Researcher: The target is a MarR family DNA-binding transcriptional regulator from Actinomycetes: MADAAERNSRAPASEPAETGGVSAAAGTVPTGQSSEPDVAGPAVLDALRALHASHDVLLERVAERYGIGRNDLRCLEILEREGPMRPQHLAERSRLSPAAITKVADRLVRCGFVVRQTDEADRRGYVLRVSTGHGRLRASTWDAVRADATAALGELSPAEAALLVRIAAALTDINTRHAERLEGPT

The starting design is a 70-residue minibinder: DDDDDFTLEEVRAVFYNSNVYYFDDLFLLIYVILLDALDSGDGSPEVREAIAILRRRFRPRVRRYRRYRR

Co-folded model of the target and the binder:
């Protein structure tokens, strides 16, 4: 079940409420401090949890609109982000079996989202590459989202934008390192 | 190949030709915002550090764009 995100969100907010204690725990315990909990920490974590949950719903609706599965959409995203790759490599990146990738590739090609192209580095094989064949469907799906996001982010100062990049990079690094730790055989 | 100083125009073009994959495309838009700030003289160390992060993240996509322009 998908409870890991909720446990992560609640653990830092509920028990180590003095989690701003990174700075306070390194120094002396404040004397006379109000017993008021750190409301900013829980509110930030709740907002991140809500963002992740709403993002999942959005992608579910996109996959339905495209007529493909969630694994298909995730593979399409990998190909856009990382470029053309052999099916074998896509299986590794998506954590899907080779048999599952064959089915994913067939659906994505049949639906016009991906093309098979001779691998220029090794012409015995092929790579999967994102196609531009669904421009109207993509536009009707994403144009309003892009417009709303552009307007929302357009109000960011350069300092705010830079902070967001730094925080997102730090959290991405944490997730990546621990996903790798949990995947490896013992 | 390694130390590409991608221009505002290049990153903007990658953003407009993207298939929009939510967080990646939002960070492409942030990359455009930061490059525009740098071009306008607002290049604090924080802005430059964030640009360096995003350059590494988006290097494959921007390099592919350059290749297809030929």
């Amino acid at each position: 079940m998908a409870d890991a995100a909720e446990r992560n969100s609640r653990a830092p907010a509920s028990e180590p409420a003095e989690t701003g204690g990174v700075s306070a725990a390194a120094g002396t315990v404040p004397t006379g401090q109000s017993s008021e909990p750190d409301v900013a920490g829980p509110a930030v974590l709740d907002a991140l949890r809500a963002l992740h949950a709403s993002h999942d719903v959005l992608l579910e609706r996109v996959a339905e609109r495209y007529g493909i599965g969630r694994n298909d959409l995730r593979c399409l995203e990998i190909l856009e982000r990382e470029g053309p790759m052999r099916p074998q490599h896509l299986a590794e990146r998506s954590r899907l079996s080779p048999a599952a990738i064959t089915k994913v590739a067939d659906r994505l090609v049949r639906c016009g989202f991906v093309v098979r192209q001779t691998d220029e580095a090794d012409r015995r094989g092929y790579v999967l590459r994102v196609s531009t064949g669904h421009g109207r469907l993509r536009a009707s799906t994403w144009d309003a989202v892009r417009a709303d996001a552009t307007a929302a982010l357009g109000e960011l100062s350069p300092a705010e934008a830079a902070l967001l990049v730094r925080i997102a990079a730090a959290l991405t690094d944490i997730n990546t390192r621990h996903a790798e730790r949990l995947e490896g055989p013992t | 190949d390694d130390d590409d100083d991608f221009t505002l125009e290049e990153v903007r073009a990658v953003f407009y030709n993207s298939n929009v994959y939510y967080f990646d495309d939002l960070f492409l838009l942030i990359y455009v915002i930061l490059l525009d700030a740098l071009d306008s003289g607002d290049g604090s160390p924080e802005v430059r550090e964030a640009i360096a992060i995003l350059r590494r993240r988006f290097r494959p996509r921007v390099r592919r764009y350059r290749r297809y322009r030929r």

Where do they meet?

Modeller: The binder's second and third helices cover a largely nonpolar, helical surface, including target Leu51, Trp142, Leu153 and Val165. Its first helix reaches target Arg146, and its third extends to target Glu80 and Arg81. Every structure and outcome here is computed, with nothing measured. Each round makes swaps in the incumbent, the best binder so far.

Researcher: Binder Phe27 rests on target Val165 and Ala168, and binder Leu29 on target Thr150 and Leu153. Do p.Phe27Tyr and p.Leu29Met leave affinity intact?

Modeller: No, predicted affinity drops. Met29 keeps both partners, but Tyr27 loses target Val165. A hydroxyl may suit that nonpolar patch poorly, though either swap could be responsible.

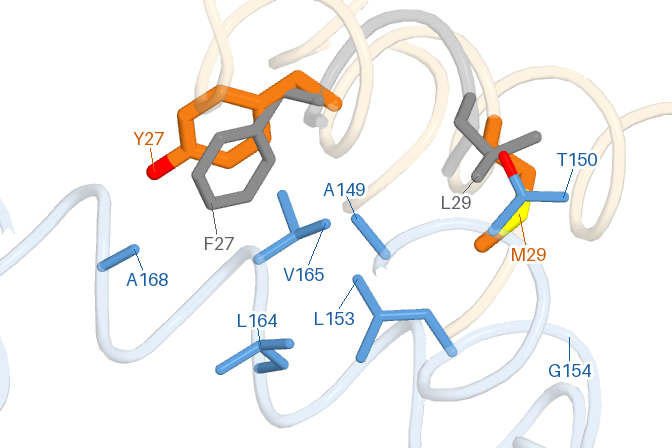
p.Phe27Tyr and p.Leu29Met near target Thr150, Leu153, Val165 and Ala168, with old side chains gray, new ones orange and target residues blue. Each close-up shows one of several predicted models, with close polar atoms joined by dashes; the text follows the consensus of the predictions, so the two can differ.

Researcher: Binder Asp25 has no steady partner, and its neighbour Leu26 lies against target Leu153. Would p.Asp25Ile with p.Leu26Val strengthen the grip?

Modeller: Yes, predicted binding strengthens, making this the incumbent. Ile25 meets target Trp142 and Arg146, while Val26 only grazes target Leu153. Replacing an idle charge with a nonpolar contact plausibly helps, but the swaps are not separated.

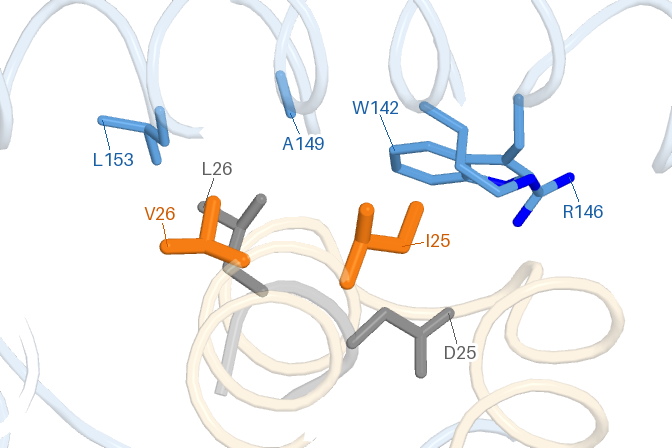
p.Asp25Ile and p.Leu26Val near target Trp142, Arg146 and Leu153.

Researcher: Binder Phe15 leans on target Arg146 and hydrogen-bonds to it through the backbone. Binder Arg61 touches target Glu80 and Arg81. With p.Phe15Asp and p.Arg61Tyr, would binding get stronger?

Modeller: No, it is predicted to weaken sharply. Asp15 hardly reaches target Arg146, and Tyr61 keeps only target Arg81. Lost packing at both places may outweigh any attraction between aspartate and arginine.

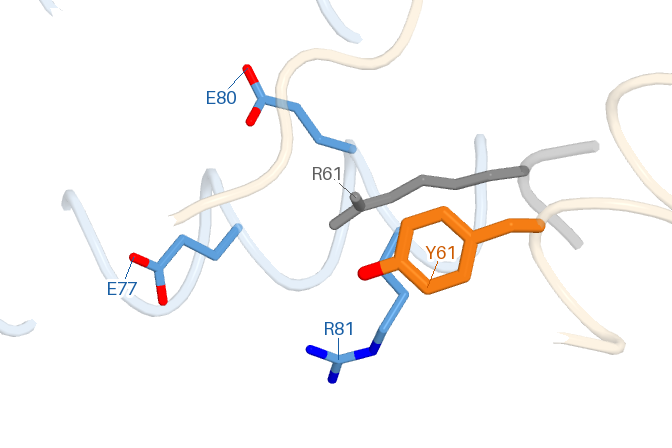
p.Arg61Tyr near target Glu77, Glu80 and Arg81.

Researcher: Binder Ile33 touches target Gly154. Binder Arg64 hydrogen-bonds to target Glu80's backbone and contacts Gly83. p.Ile33His with p.Arg64Ala: keep or toss?

Modeller: Toss; modelled binding worsens. His33 finds a hydrogen bond to target Leu156's backbone, but Ala64 has no lasting contact. The new bond perhaps cannot repay the lost packing and reach.

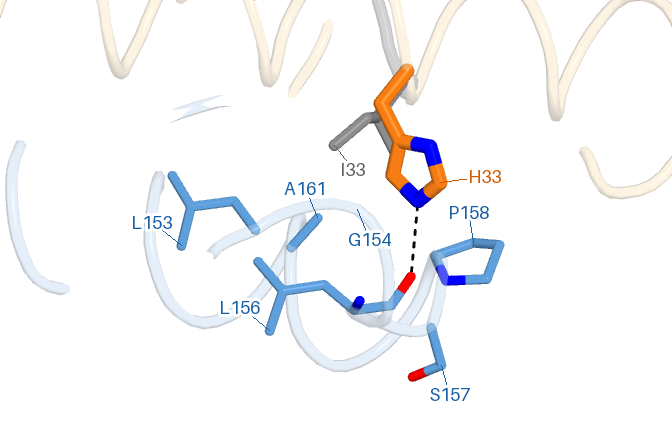
p.Ile33His near target Leu153, Gly154 and Leu156.

Researcher: Binder Leu34 nestles among target Pro158, Ala161 and Ala162, and binder Arg64 sits by target Glu80 and Gly83. Is the p.Leu34Tyr, p.Arg64Lys variant the better binder?

Modeller: No, it is predicted to be far worse. Neither new residue can be placed reliably, so contacts cannot explain it. Tyrosine might be too bulky there.

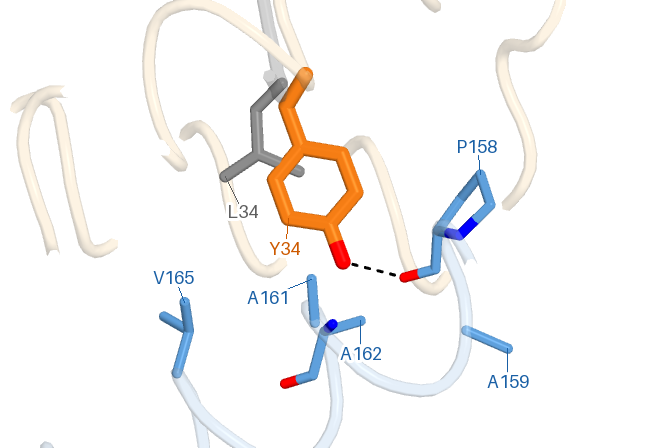
p.Leu34Tyr near target Pro158, Ala161 and Ala162.

Researcher: Binder Phe15 lies along target Arg146, and binder Asp24 just brushes target Arg81. Do p.Phe15Leu and p.Asp24Glu bring stronger binding than the incumbent's?

Modeller: No, predicted binding roughly matches it, and the incumbent stays. Leu15 preserves the packing and backbone bond with target Arg146, so a ring seems unnecessary. The longer Glu24 settles against target Arg81 without evident benefit.

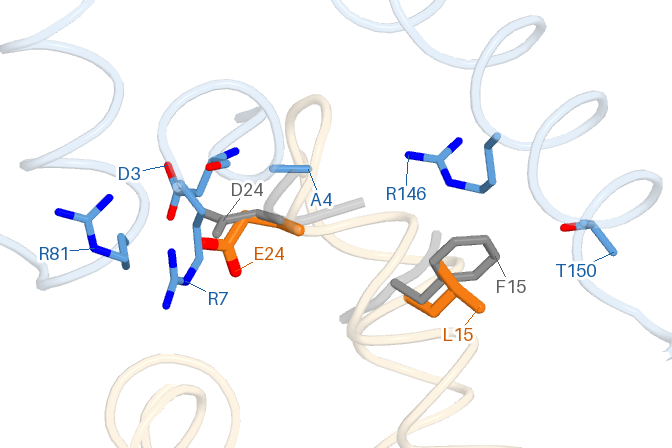
p.Phe15Leu and p.Asp24Glu near target Arg81 and Arg146.

Researcher: Binder Phe23 contacts target Leu51 and His55, while binder Val26 skims target Leu153. Does affinity survive p.Phe23Tyr and p.Val26Lys?

Modeller: No, computed affinity falls steeply. The binder shifts, Tyr23 loses target Leu51, and Lys26 presses against target Leu153. Both swaps bring polar groups to nonpolar surface, where shedding water is probably costly.

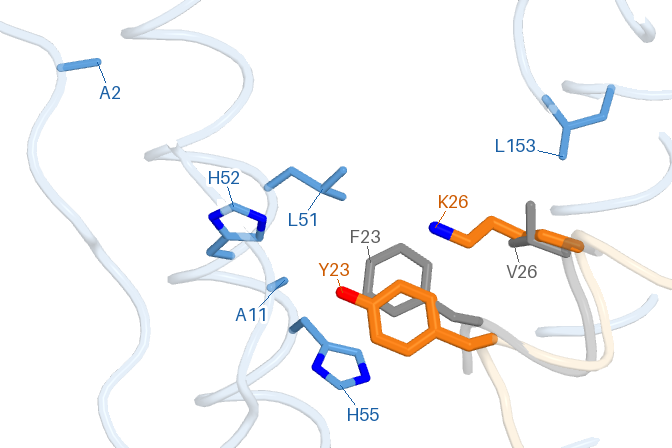
p.Phe23Tyr and p.Val26Lys near target Leu51, His55 and Leu153.

Researcher: In the binder's loop, Asn19 touches target Arg138 and Trp142, with hydrogen bonds to Trp142 and Arg146. Binder Arg64 bonds to target Glu80's backbone. Would p.Asn19Leu with p.Arg64Tyr tighten the grip?

Modeller: No, the modelled grip weakens. Tyr64 reaches target Gly83, Pro84, Arg129 and the backbone of Val130, but Leu19 has no stable partner. Binder Tyr16 and Ser18 also let go of target Arg146, so the disturbed loop may cost more than tyrosine adds.

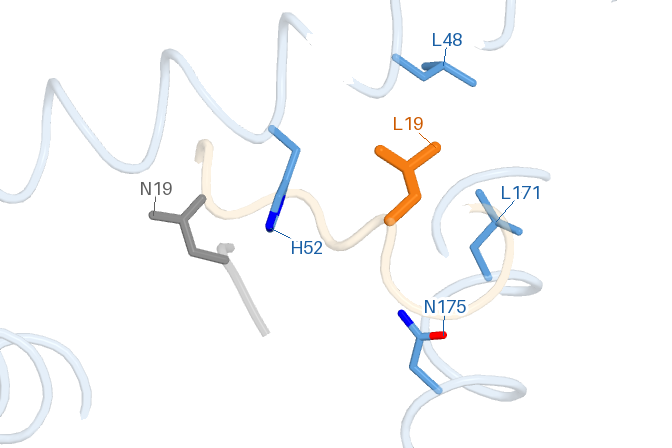
p.Asn19Leu, with the old binder laid onto the new pose, and target Leu48, His52, Leu171 and Asn175.

Researcher: Binder Tyr22 sits among target His55, Leu58, Trp142 and Val145, and binder Phe15 against target Arg146. If the binder carried p.Phe15Leu and p.Tyr22Phe, would it bind more strongly?

Modeller: Yes, it is predicted to, and this becomes the incumbent. Both residues keep their partners, while the pose shifts and binder Tyr21 gains target Leu73 and a hydrogen bond to Glu80. Removing a hydroxyl from a mostly nonpolar pocket is the likelier cause, since Leu15 brought no gain alongside Glu24, but neither swap appears alone.

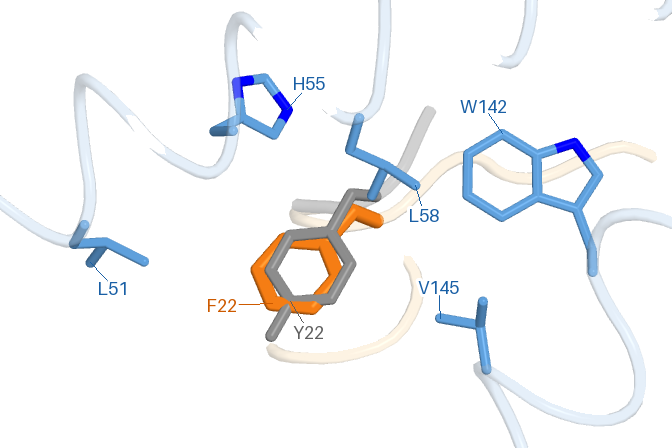
p.Tyr22Phe near target His55, Leu58, Trp142 and Val145.

Researcher: Binder Ile30 rests on target Ala161 and Leu164, and binder Tyr68 has no regular contact. Keep or toss p.Ile30Leu with p.Tyr68Ile?

Modeller: Either; predicted binding is about the same, so the incumbent stands. Leu30 adds target Val165, and Ile68 remains uninvolved. The patch seems to accept either shape at position 30.

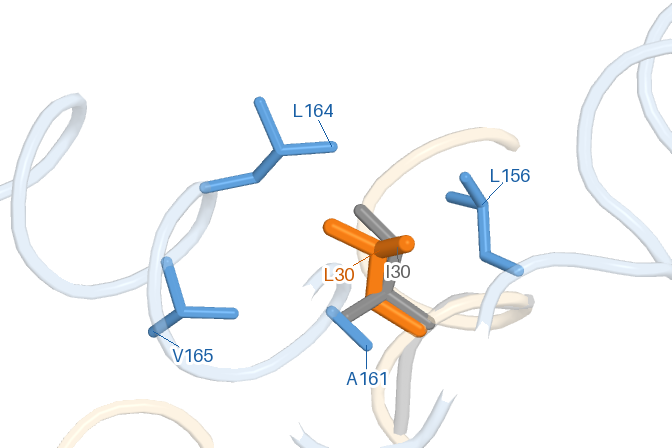
p.Ile30Leu near target Ala161, Leu164 and Val165.

Researcher: Binder Asn19 now touches target Glu80 and Arg138. Binder Arg64 bonds to the target backbone from Glu80 to Glu82 and contacts Gly83. Is the p.Asn19Ser, p.Arg64Met variant better?

Modeller: No, it is predicted to be comparable and is not carried forward. Ser19 hydrogen-bonds to target Glu80, and Met64 lies on target Glu82 and Gly83. Arginine's backbone bonds appear replaceable, at least in this pairing.

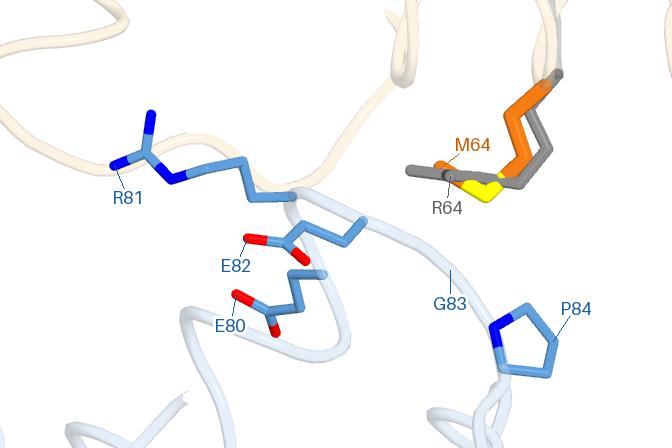
p.Arg64Met near target Glu80, Glu82 and Gly83.

Researcher: Binder Leu34 contacts target Pro158, Ala161 and Ala162, and binder Leu54 contacts target Val165. Do p.Leu34Tyr and p.Leu54Val give stronger binding?

Modeller: No, predicted binding weakens greatly, and the pose is too uncertain to read. Tyr34 has now accompanied a large loss with different partner swaps. That points to crowding at this position, without proving it.

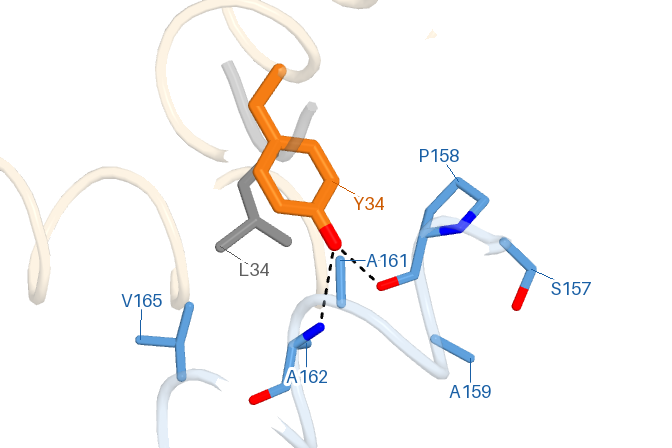
p.Leu34Tyr near target Pro158, Ala161, Ala162 and Val165.

Researcher: Binder Leu15 holds target Arg146. Binder Tyr21 touches target Leu73, Glu77, Glu80 and Trp142, hydrogen-bonding to Glu80. Do p.Leu15Phe and p.Tyr21Phe leave affinity intact?

Modeller: Yes, computed affinity is intact, and the incumbent remains. Phe15 engages target Arg146 as leucine does. Phe21 keeps the packing without the hydrogen bond, suggesting that the hydroxyl contributes little.

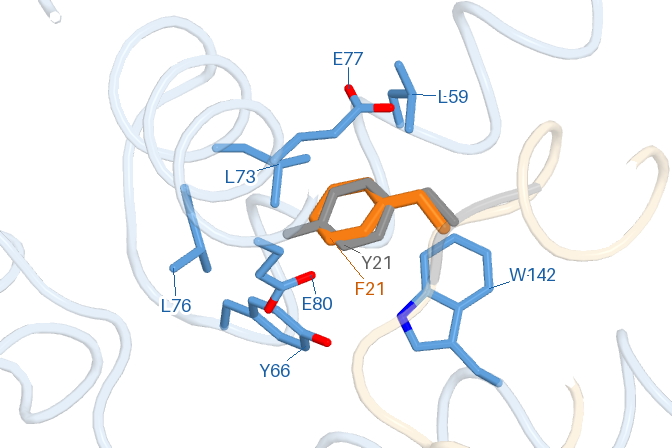
p.Tyr21Phe near target Leu73, Glu77, Glu80 and Trp142.

Researcher: Binder Ala50 faces target Ala162 and Val165. Binder Arg61 bonds to target Glu80's backbone and leans on Arg81. Would p.Ala50Asp with p.Arg61Lys strengthen the hold?

Modeller: No, the predicted hold weakens. Asp50 puts a charge against the same nonpolar pair, and Lys61 keeps the bond but loses target Arg81. Binder Val47 and Ile53 also lose contacts, so either swap may be loosening the third helix.

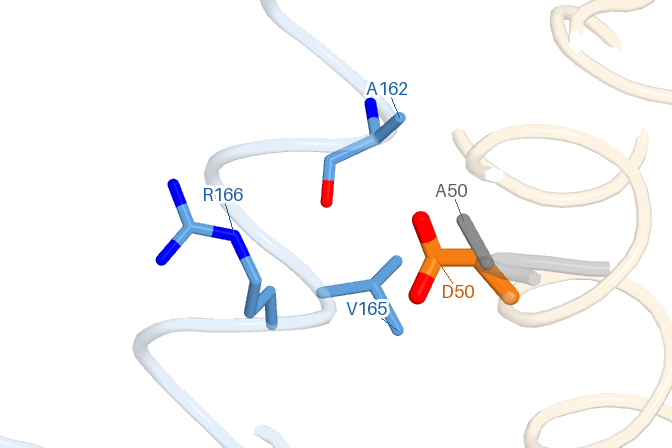
p.Ala50Asp near target Ala162, Val165 and Arg166.

Researcher: Binder Asn19 contacts target Glu80 and Arg138, and binder Tyr21 spans target Leu73, Glu77, Glu80 and Trp142. With p.Asn19Pro and p.Tyr21Gly, would binding get stronger?

Modeller: No, it is expected to stay about the same, leaving the incumbent in place. The pose moves, Pro19 meets target Arg138 and Trp142, and Gly21 only brushes target Glu77 and Trp142. Binder Asp24 no longer sits close to the like-charged target Glu77, which might offset the missing ring.

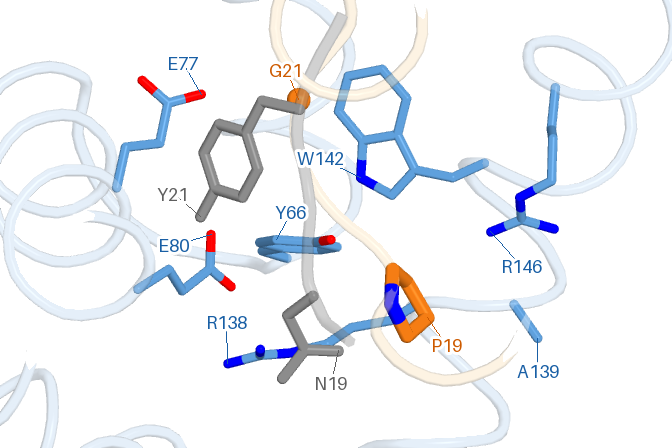
p.Asn19Pro and p.Tyr21Gly near target Glu77, Glu80, Arg138 and Trp142.

Researcher: Binder Asp24 forms a salt bridge with target Arg81 but lies near Glu77. Binder Pro60 grazes target Arg81. p.Asp24Glu with p.Pro60Gln: keep or toss?

Modeller: Either; modelled binding hardly changes, and the incumbent stays. Glu24 loses the bridge and remains near target Glu77, while Gln60 has no steady partner. The bridge seems worth little amid these mixed charges.

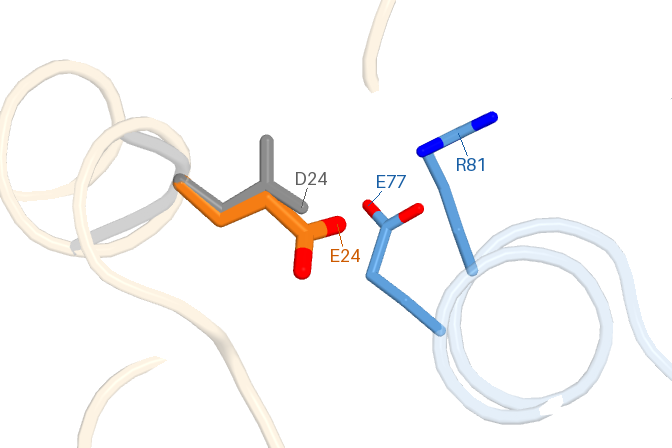
p.Asp24Glu near target Glu77 and Arg81.

Researcher: Binder Ile30 touches target Ala161 and Leu164, and binder Pro60 is at the fringe of target Arg81. Does the p.Ile30Thr, p.Pro60Lys variant bind better?

Modeller: No, it is predicted to be comparable and is set aside. Thr30 keeps only target Ala161, and Lys60 reaches target Glu82. Position 30 may be forgiving, or the new contact may compensate.

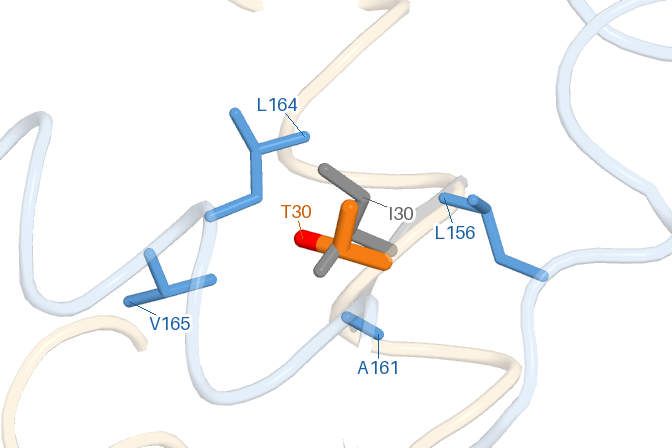
p.Ile30Thr near target Ala161 and Leu164.

Researcher: Binder Leu15 has packing and a backbone bond with target Arg146. Binder Tyr21 bonds to target Glu80 and touches Leu73, Glu77 and Trp142. Do p.Leu15Gln and p.Tyr21Phe bring stronger binding than the incumbent's?

Modeller: No, predicted binding weakens. Gln15 scarcely meets target Arg146, and Phe21 loses target Glu80. The variant with Phe15 and Phe21 holds level and differs only at position 15, which implicates glutamine. Arginine's long stem probably prefers a nonpolar neighbour.

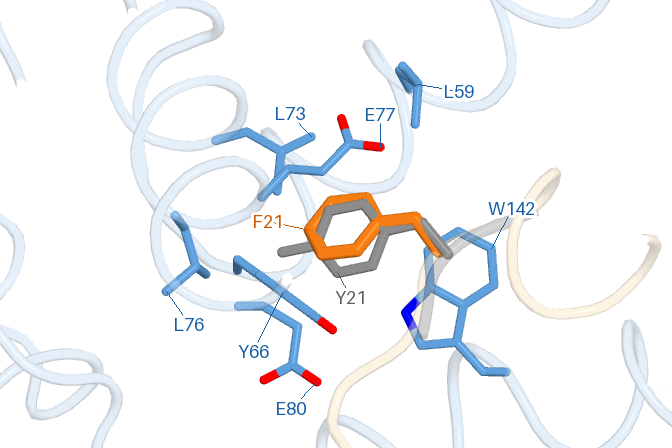
p.Tyr21Phe near target Leu73, Glu77, Glu80 and Trp142.

Researcher: Which design is best overall?

Modeller: The one carrying p.Phe15Leu, p.Tyr22Phe, p.Asp25Ile and p.Leu26Val. It has a confidently modelled interface and is predicted to bind far better than the start: DDDDDFTLEEVRAVLYNSNVYFFDIVFLLIYVILLDALDSGDGSPEVREAIAILRRRFRPRVRRYRRYRR

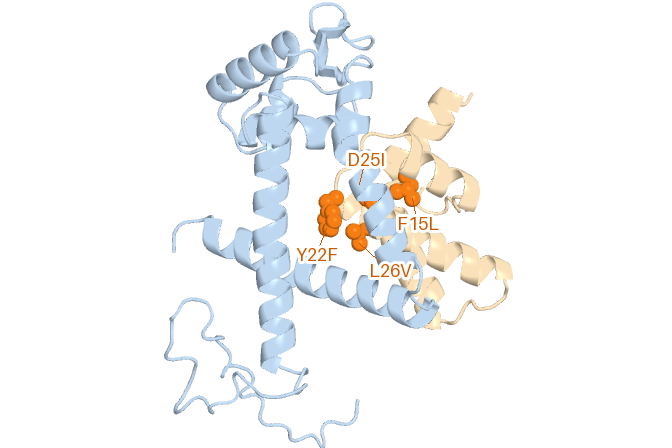
The whole final complex, with the target pale blue, the binder pale orange and side chains that differ from the start as orange spheres.

Researcher: What does this target want from a binder?

Modeller: The predictions favor a nonpolar face. That means phenylalanine at binder position 22, against target Leu58, Trp142 and Val145, at 23, against target Leu51 and His55, and at 27, against target Val165 and Ala168. Target Arg146 suits leucine or phenylalanine at binder position 15 and isoleucine at 25. Binder Val26 and Leu29 cover target Leu153, while binder Leu34 and the small Ala50 fit beside target Ala162.

At the polar edge, binder Arg61 looks worth retaining near target Glu80 and Arg81, and position 64 accommodates arginine or methionine. Binder positions 21, 24, 30, 60 and 68 appear more flexible, and 19 accepts serine or proline in the pairings tried.

The predictions disfavor polar side chains at binder position 15, tyrosine at 34, added hydroxyls at 23 and 27, and charges at 26 and 50. Because the swaps come in pairs, most of these preferences remain inferences.